Client: The target is a DUF6683 family protein from Halomonas desiderata: MASQFDELLRYNQMDPTDLADALTAYTVVMWLVANDRLDGQSDPARLKAVSEQIGPQFRAAPELRSLSPEQRAAEYERVAAMSLYGIAAYTAFEQKGDRSAKAELQAAAQESMQRVGWDLAALDITHRGFKPRR

The starting minibinder is: DDDDDDDERGRRSFFGQASRLIRERFENRDDDESDSEEELEEIMRKAYSDDESNTRYAVDKVREFWNDFAEFLIRFVGRRRLQ

This is the structural model for those sequences.
Amino acid sequence: MASQFDELLRYNQMDPTDLADALTAYTVVMWLVANDRLDGQSDPARLKAVSEQIGPQFRAAPELRSLSPEQRAAEYERVAAMSLYGIAAYTAFEQKGDRSAKAELQAAAQESMQRVGWDLAALDITHRGFKPRR
Amino acid sequence: DDDDDDDERGRRSFFGQASRLIRERFENRDDDESDSEEELEEIMRKAYSDDESNTRYAVDKVREFWNDFAEFLIRFVGRRRLQ
């Protein structure tokens, strides 16, 4: 699990030893699913900009900074799994044309991140990171 | 079809890269892989199934994981805006 996610992060010039970059990538996955953007606004330059925008928030969080090395590794694997589980399911639903299942995952991604305080449907990914959609 | 923007987005997209890595892992898996890799394979198999109950399982499982993780994130991020 983690090795696949490591490659994905490295390809997008993120640090697979940095839980903040893993959380950034997870947020991007959630945005892509919520907005049905399978092949848009997710090139490495945009992802690096998102990492620079939101990564510091994760790194500064006291509860993330207090994790032991073992806890960080466990959370990294968990973030990788949840990212890949969502991508795998969404890809399968897209390939078999199951619009209802896709819509359920879109709602799930939007709903979960709205609870965190981020309204993914209101955002675009730009070369300066997330920006409000107008 | 003289604009290459769609082709470049598809080749470099994060989602496309991730889907390819997942497929390659599935083709080379070992039975002694981690519990999370076993779960990934089960989610994939159920999500590709034509059976509505398998589709429901895959949706519910992913939703459950995402909601559980949101509880974790709330404690660290709060209601910060992304602007």
């Amino acid at each position: 699990m983690a090795s696949q996610f490591d490659e994905l992060l490295r390809y997008n010039q993120m640090d697979p030893t940095d839980l903040a970059d893993a959380l950034t990538a997870y947020t991007v996955v959630m945005w892509l699913v919520a907005n049905d953007r399978l092949d848009g606004q997710s090139d490495p330059a945009r992802l690096k900009a998102v990492s620079e925008q939101i990564g510091p928030q994760f790194r500064a969080a006291p509860e993330l900074r207090s994790l032991s090395p073992e806890q960080r590794a466990a959370e990294y694997e968990r973030v990788a799994a949840m990212s890949l589980y969502g991508i795998a399911a969404y890809t399968a639903f897209e390939q078999k044309g199951d619009r209802s299942a896709k819509a359920e995952l879109q709602a799930a991604a939007q709903e979960s991140m709205q609870r965190v305080g981020w309204d993914l449907a209101a955002l675009d990914i730009t070369h300066r990171g997330f920006k409000p959609r107008r | 079809d003289d604009d290459d923007d769609d082709d470049e987005r598809g080749r470099r997209s994060f989602f496309g890269q991730a889907s390819r890595l997942i497929r390659e892992r599935f083709e080379n898996r070992d039975d002694d892989e981690s519990d999370s890799e076993e779960e990934l394979e089960e989610i994939m198999r159920k999500a590709y199934s034509d059976d509505e109950s398998n589709t429901r399982y895959a949706v519910d499982k992913v939703r459950e994981f995402w909601n559980d993780f949101a509880e974790f994130l709330i404690r660290f991020v709060g209601r910060r805006r992304l602007q």

Consultant: Every structure and binding outcome here is a computed prediction, not a measurement.

Client: What do the binder mutations L40Y, V59E and F65V do?

Consultant: They are expected to reduce affinity sharply. Y40 adds target A88 to leucine's contacts, and V65 still meets target M82 and Y85 with a smaller side chain. E59 loses target A101 and sits near E104, so repulsion may contribute.

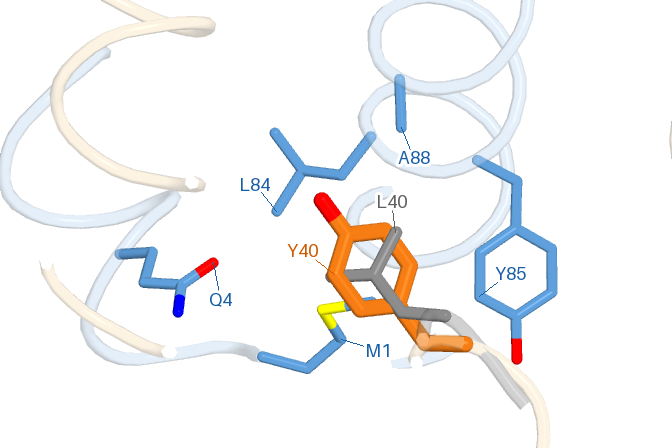
L40Y near target M1, L84, Y85 and A88, with the old side chain gray, the new orange and target residues blue. Throughout, dashed lines are the polar contacts of just the one model drawn; a bond that most other predictions lack is treated as absent in the text.

Client: What about T55D and V59Y?

Consultant: Affinity is expected to fall. D55 forms a salt bridge with target K96 but approaches the negative D98. Y59 trades target A101 for L105, and binder R63 loses its salt bridge to target E104, perhaps through crowding.

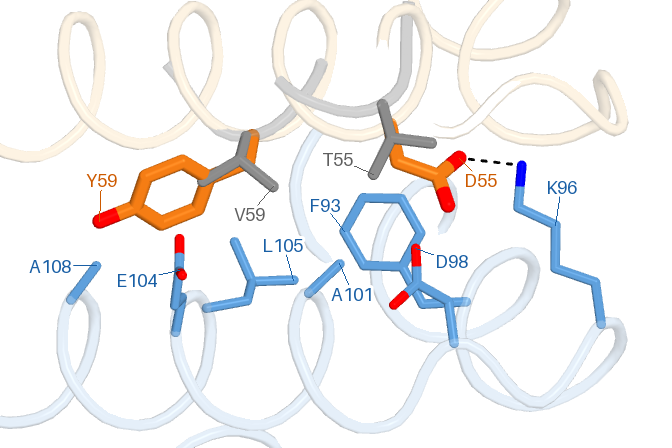
V59Y and T55D beside target F93, K96, D98 and E104.

Client: And Q17Y, R56H and W66I?

Consultant: These are expected to reduce affinity. Y17 hydrogen-bonds to target E7 instead of N12, and H56 gives up the bridge to target E104. Tryptophan reaches target Y26, M30, G86, L105, A108 and A109, whereas I66 keeps only M30 and A108, probably underfilling that pocket.

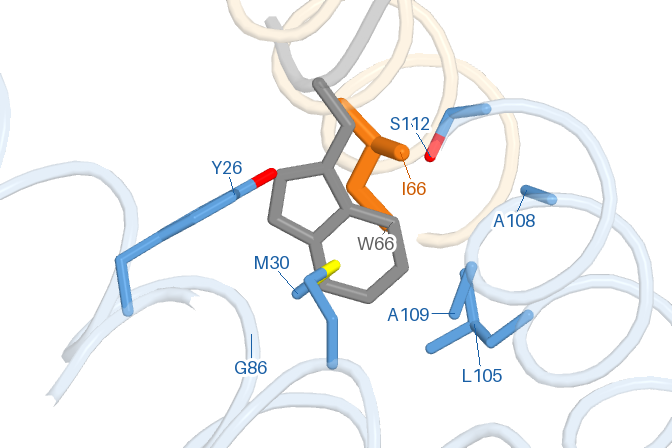
W66I among target Y26, M30, L105 and A108.

Client: How do R25I and E39L fare?

Consultant: The pair is expected to enhance affinity and becomes the parent sequence. I25, in the first helix, adds target M1 to its Q4 contact, while L39, in the second, still lies against target Y85. Nonpolar side chains plausibly suit these surfaces better than charged ones, though neither mutation is isolated.

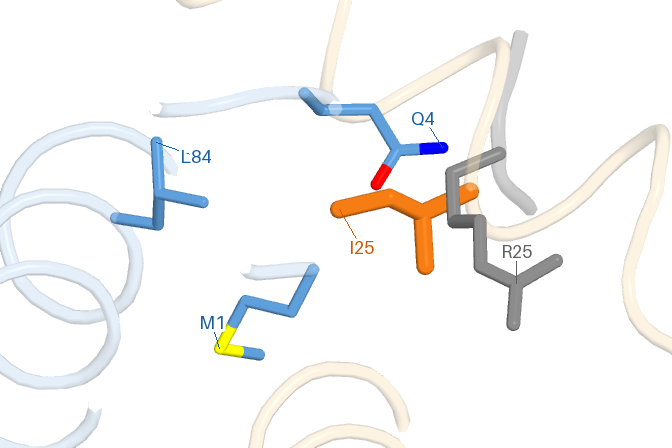
R25I beside target M1, Q4 and L84.

Client: What happens with F15Y and T55I?

Consultant: Expected affinity hardly moves, so the parent sequence stays. Y15 gains a hydrogen bond to target T91 but loses L32 and Y90. I55 keeps target F93 without threonine's hydrogen bond to K96, suggesting that bond is dispensable.

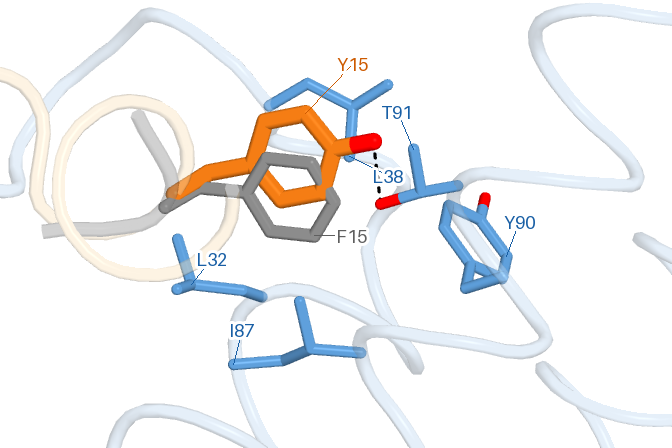
F15Y among target L32, L38, I87, Y90 and T91.

Client: And the variant with S36R and V62Y?

Consultant: A large drop in affinity is expected. R36 leaves target M1 and Y85 for R78. Y62 adds target A89 and a hydrogen bond to Y85's backbone, but nearby binder contacts with target M1 and Y85 disappear. The bulkier residues may displace the second helix.

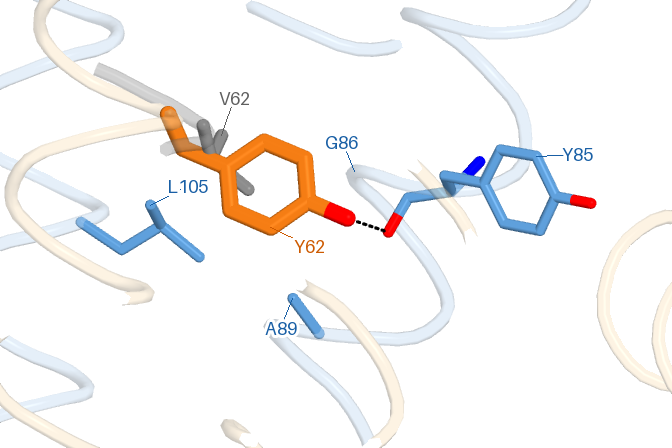
V62Y against target Y85, G86, A89 and L105.

Client: What do S19T and L82V change?

Consultant: They are expected to leave affinity much as it is. Like serine, T19 only grazes target I87 and T91. In the binder's tail, V82 loses target L123 but keeps W118 and F130, which apparently suffices.

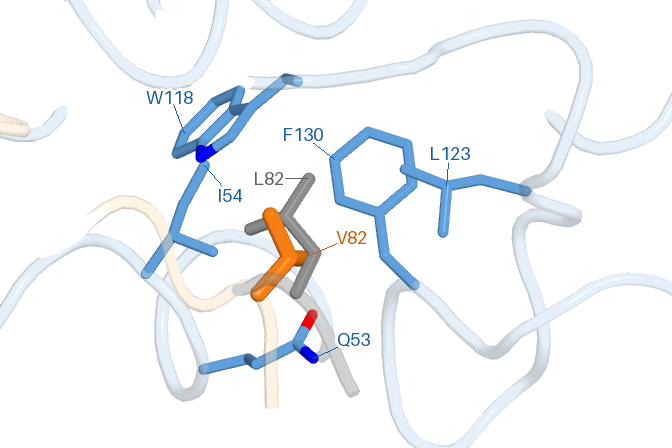
L82V near target W118, L123 and F130.

Client: How about E37I, F72Y and R80M?

Consultant: No real change in affinity is expected. I37 touches target M1 without the former hydrogen bond, Y72 gains one to target E75, and M80 adds target F58. Gains and losses may cancel.

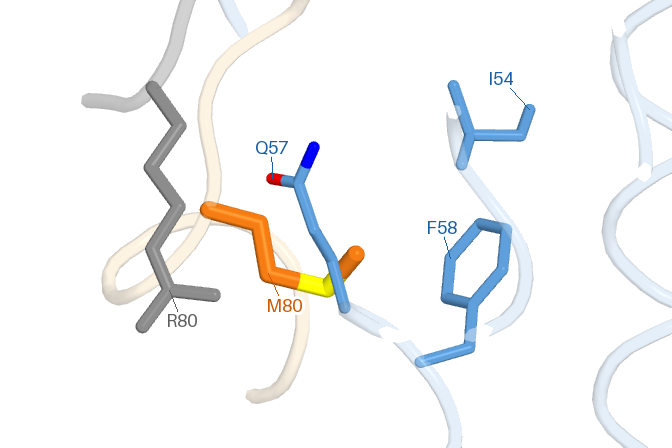
R80M beside target I54, Q57 and F58.

Client: What follows from A18L, S19L and W66F?

Consultant: This variant is expected to enhance affinity, and it becomes the parent sequence. L18 reaches target V29 as well as L8 and I87, and L19 settles against target T91. F66 loses target Y26 and tryptophan's hydrogen bonds but, unlike isoleucine, keeps most of the pocket. Fuller packing along the first helix may explain the gain, but the credit cannot be divided.

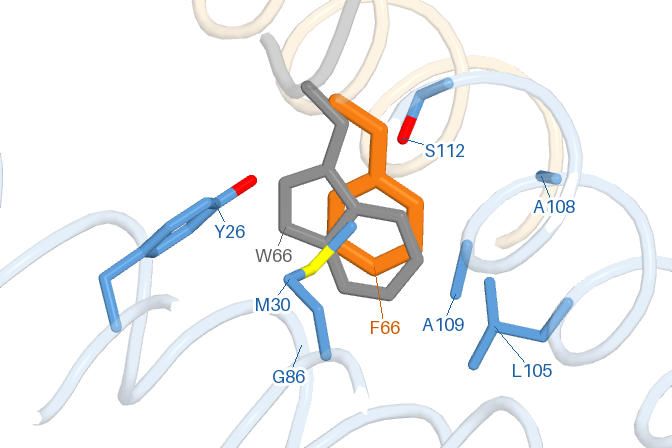
W66F among target M30, G86, L105, A108 and A109.

Client: And L21Y with R80E?

Consultant: Weaker affinity is expected. Y21 retains target Q4, F5, L8 and L84 and adds a hydrogen bond to M1's backbone, while E80 only brushes target Q57. Binder F15 loses target Y90 and binder L82 loses target F130, but the cause is unclear.

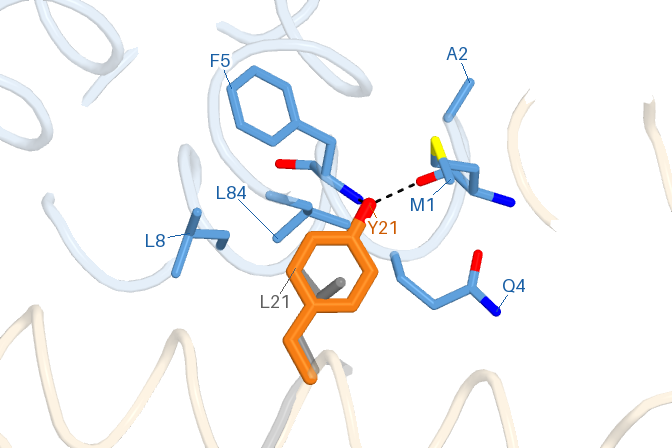
L21Y among target M1, Q4, F5, L8 and L84.

Client: What about A70I, F72Y and R81F?

Consultant: Expected affinity is about level, leaving the parent sequence in place. I70 extends from target S112 to M113, R115 and V116, Y72 moves from target E75 to L23 and L64, and F81 nestles among target I54, F58 and W118. Contacts lost by binder L18 and F69 may offset this extra packing.

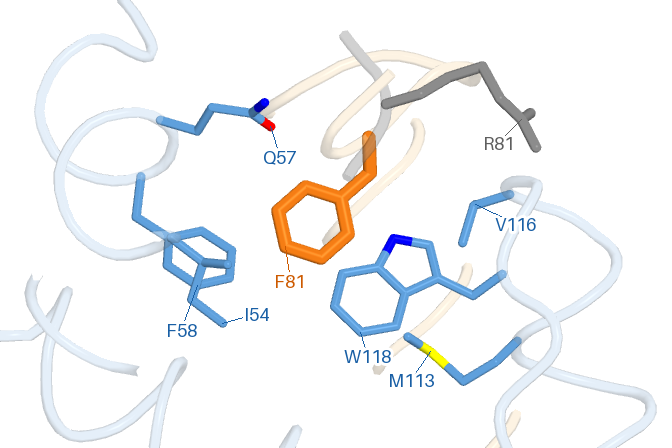
R81F near target I54, F58, M113 and W118, with the old binder laid onto the new pose.

Client: How do I43V and L82P turn out?

Consultant: They are expected to reduce affinity. The shorter V43 almost loses target Y85, and P82 keeps target W118 but not I54 or F130. Either loss of hydrophobic packing could be responsible.

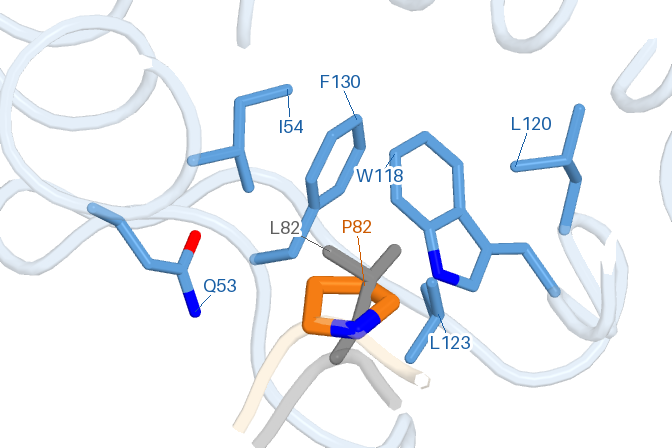
L82P near target I54, W118 and F130.

Client: And S36K with R81F?

Consultant: Affinity is expected to hold steady. Unlike arginine earlier, K36 preserves the target M1 contact and the backbone hydrogen bond to Y85, adding E77 and A81. Length alone therefore seems not to explain that earlier drop. F81 rests only on target W118 here.

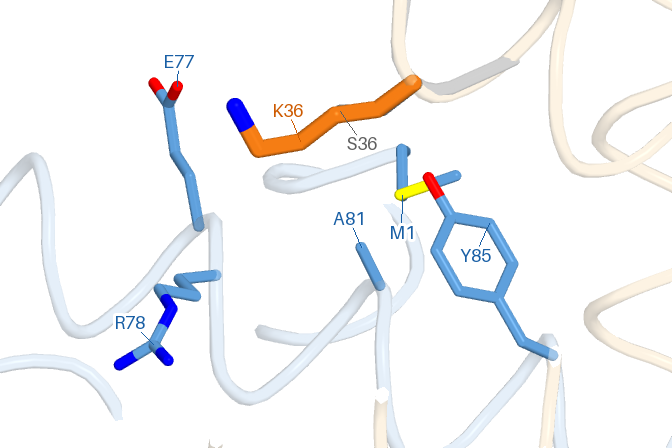
S36K beside target M1, E77, A81 and Y85.

Client: What do L40Q and F69K do?

Consultant: Together they are expected to reduce affinity greatly. Q40 loses target L84. K69 forms a salt bridge with target E75, but loses L23 and approaches the positive R78. Both put polar groups into largely hydrophobic sites, which is probably costly.

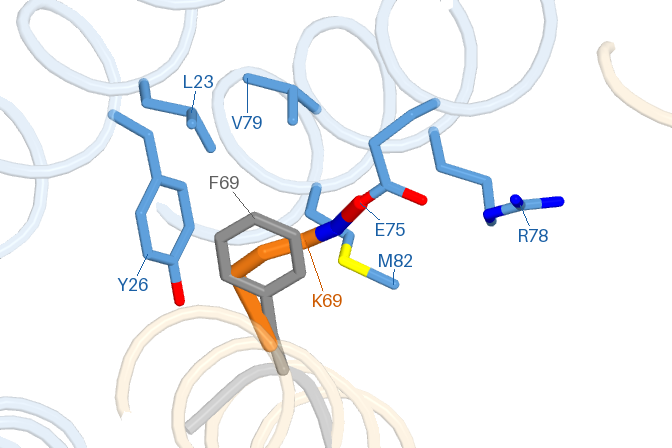
F69K among target L23, Y26, E75, R78, V79 and M82.

Client: How about F14L, V59I and R81E?

Consultant: Little difference in affinity is expected. L14 loses target N12 and A25 but keeps L8, V28, L32, L47 and the hydrogen bonds to S42. I59 matches valine's contacts, and E81, like arginine, scarcely engages the target.

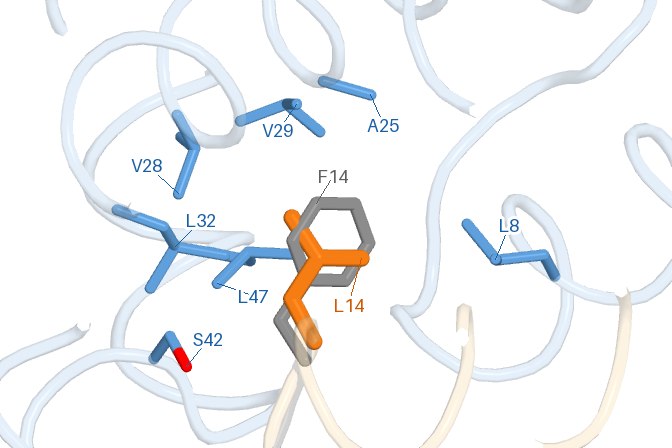
F14L among target L8, V28, L32, S42 and L47.

Client: And E71I with L82F?

Consultant: Expected affinity is essentially unchanged. I71 loses a faint contact with target R115 and finds no steady replacement. F82 adds target Q53 and L123, so this patch seems to accept extra bulk without rewarding it.

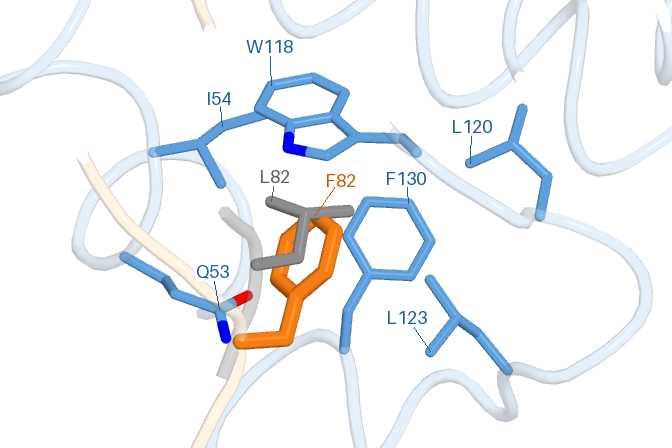
L82F among target Q53, I54, W118, L123 and F130.

Client: Which design is best overall?

Consultant: The one carrying A18L, S19L, R25I, E39L and W66F. It is expected to enhance affinity greatly over the start, and its interface is predicted with confidence.

Its sequence is: DDDDDDDERGRRSFFGQLLRLIREIFENRDDDESDSEELLEEIMRKAYSDDESNTRYAVDKVREFFNDFAEFLIRFVGRRRLQ

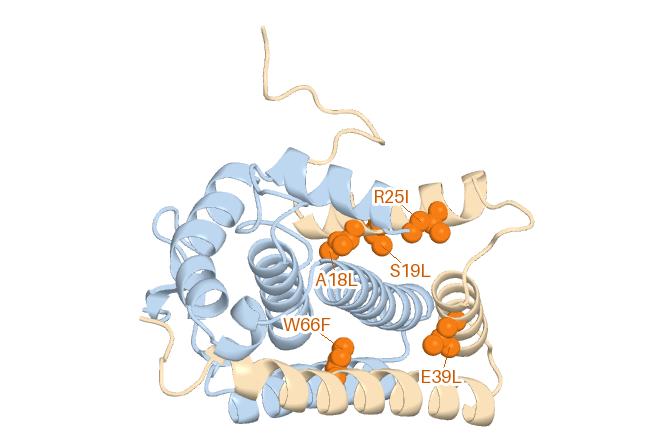
The final complex, with the target pale blue, the binder pale orange and side chains that differ from the start as orange spheres.

Client: What does this target want from a binder?

Consultant: The predictions favor hydrophobic side chains along three helices, though mutations made together leave individual roles uncertain. In the first, binder F14, F15, L18, L19, L21, I22 and I25 cover the surface around target L8, L84 and I87. In the second, L39, L40 and I43 gather around target Y85.

The third helix favors a compact aliphatic residue at 59, valine at 62, an aromatic at 66 near target M30 and L105, and phenylalanine at 69 against target Y26 and M82. Binder R56 and R63 complement target E104. In the tail, leucine, valine or phenylalanine at 82 can cover target W118 and F130.

The predictions argue against glutamine or tyrosine at 40, glutamate or tyrosine at 59, tyrosine at 62, isoleucine at 66, lysine at 69 and proline at 82. They favor keeping the hydrophobic fit over adding a hydrogen bond or salt bridge at its expense.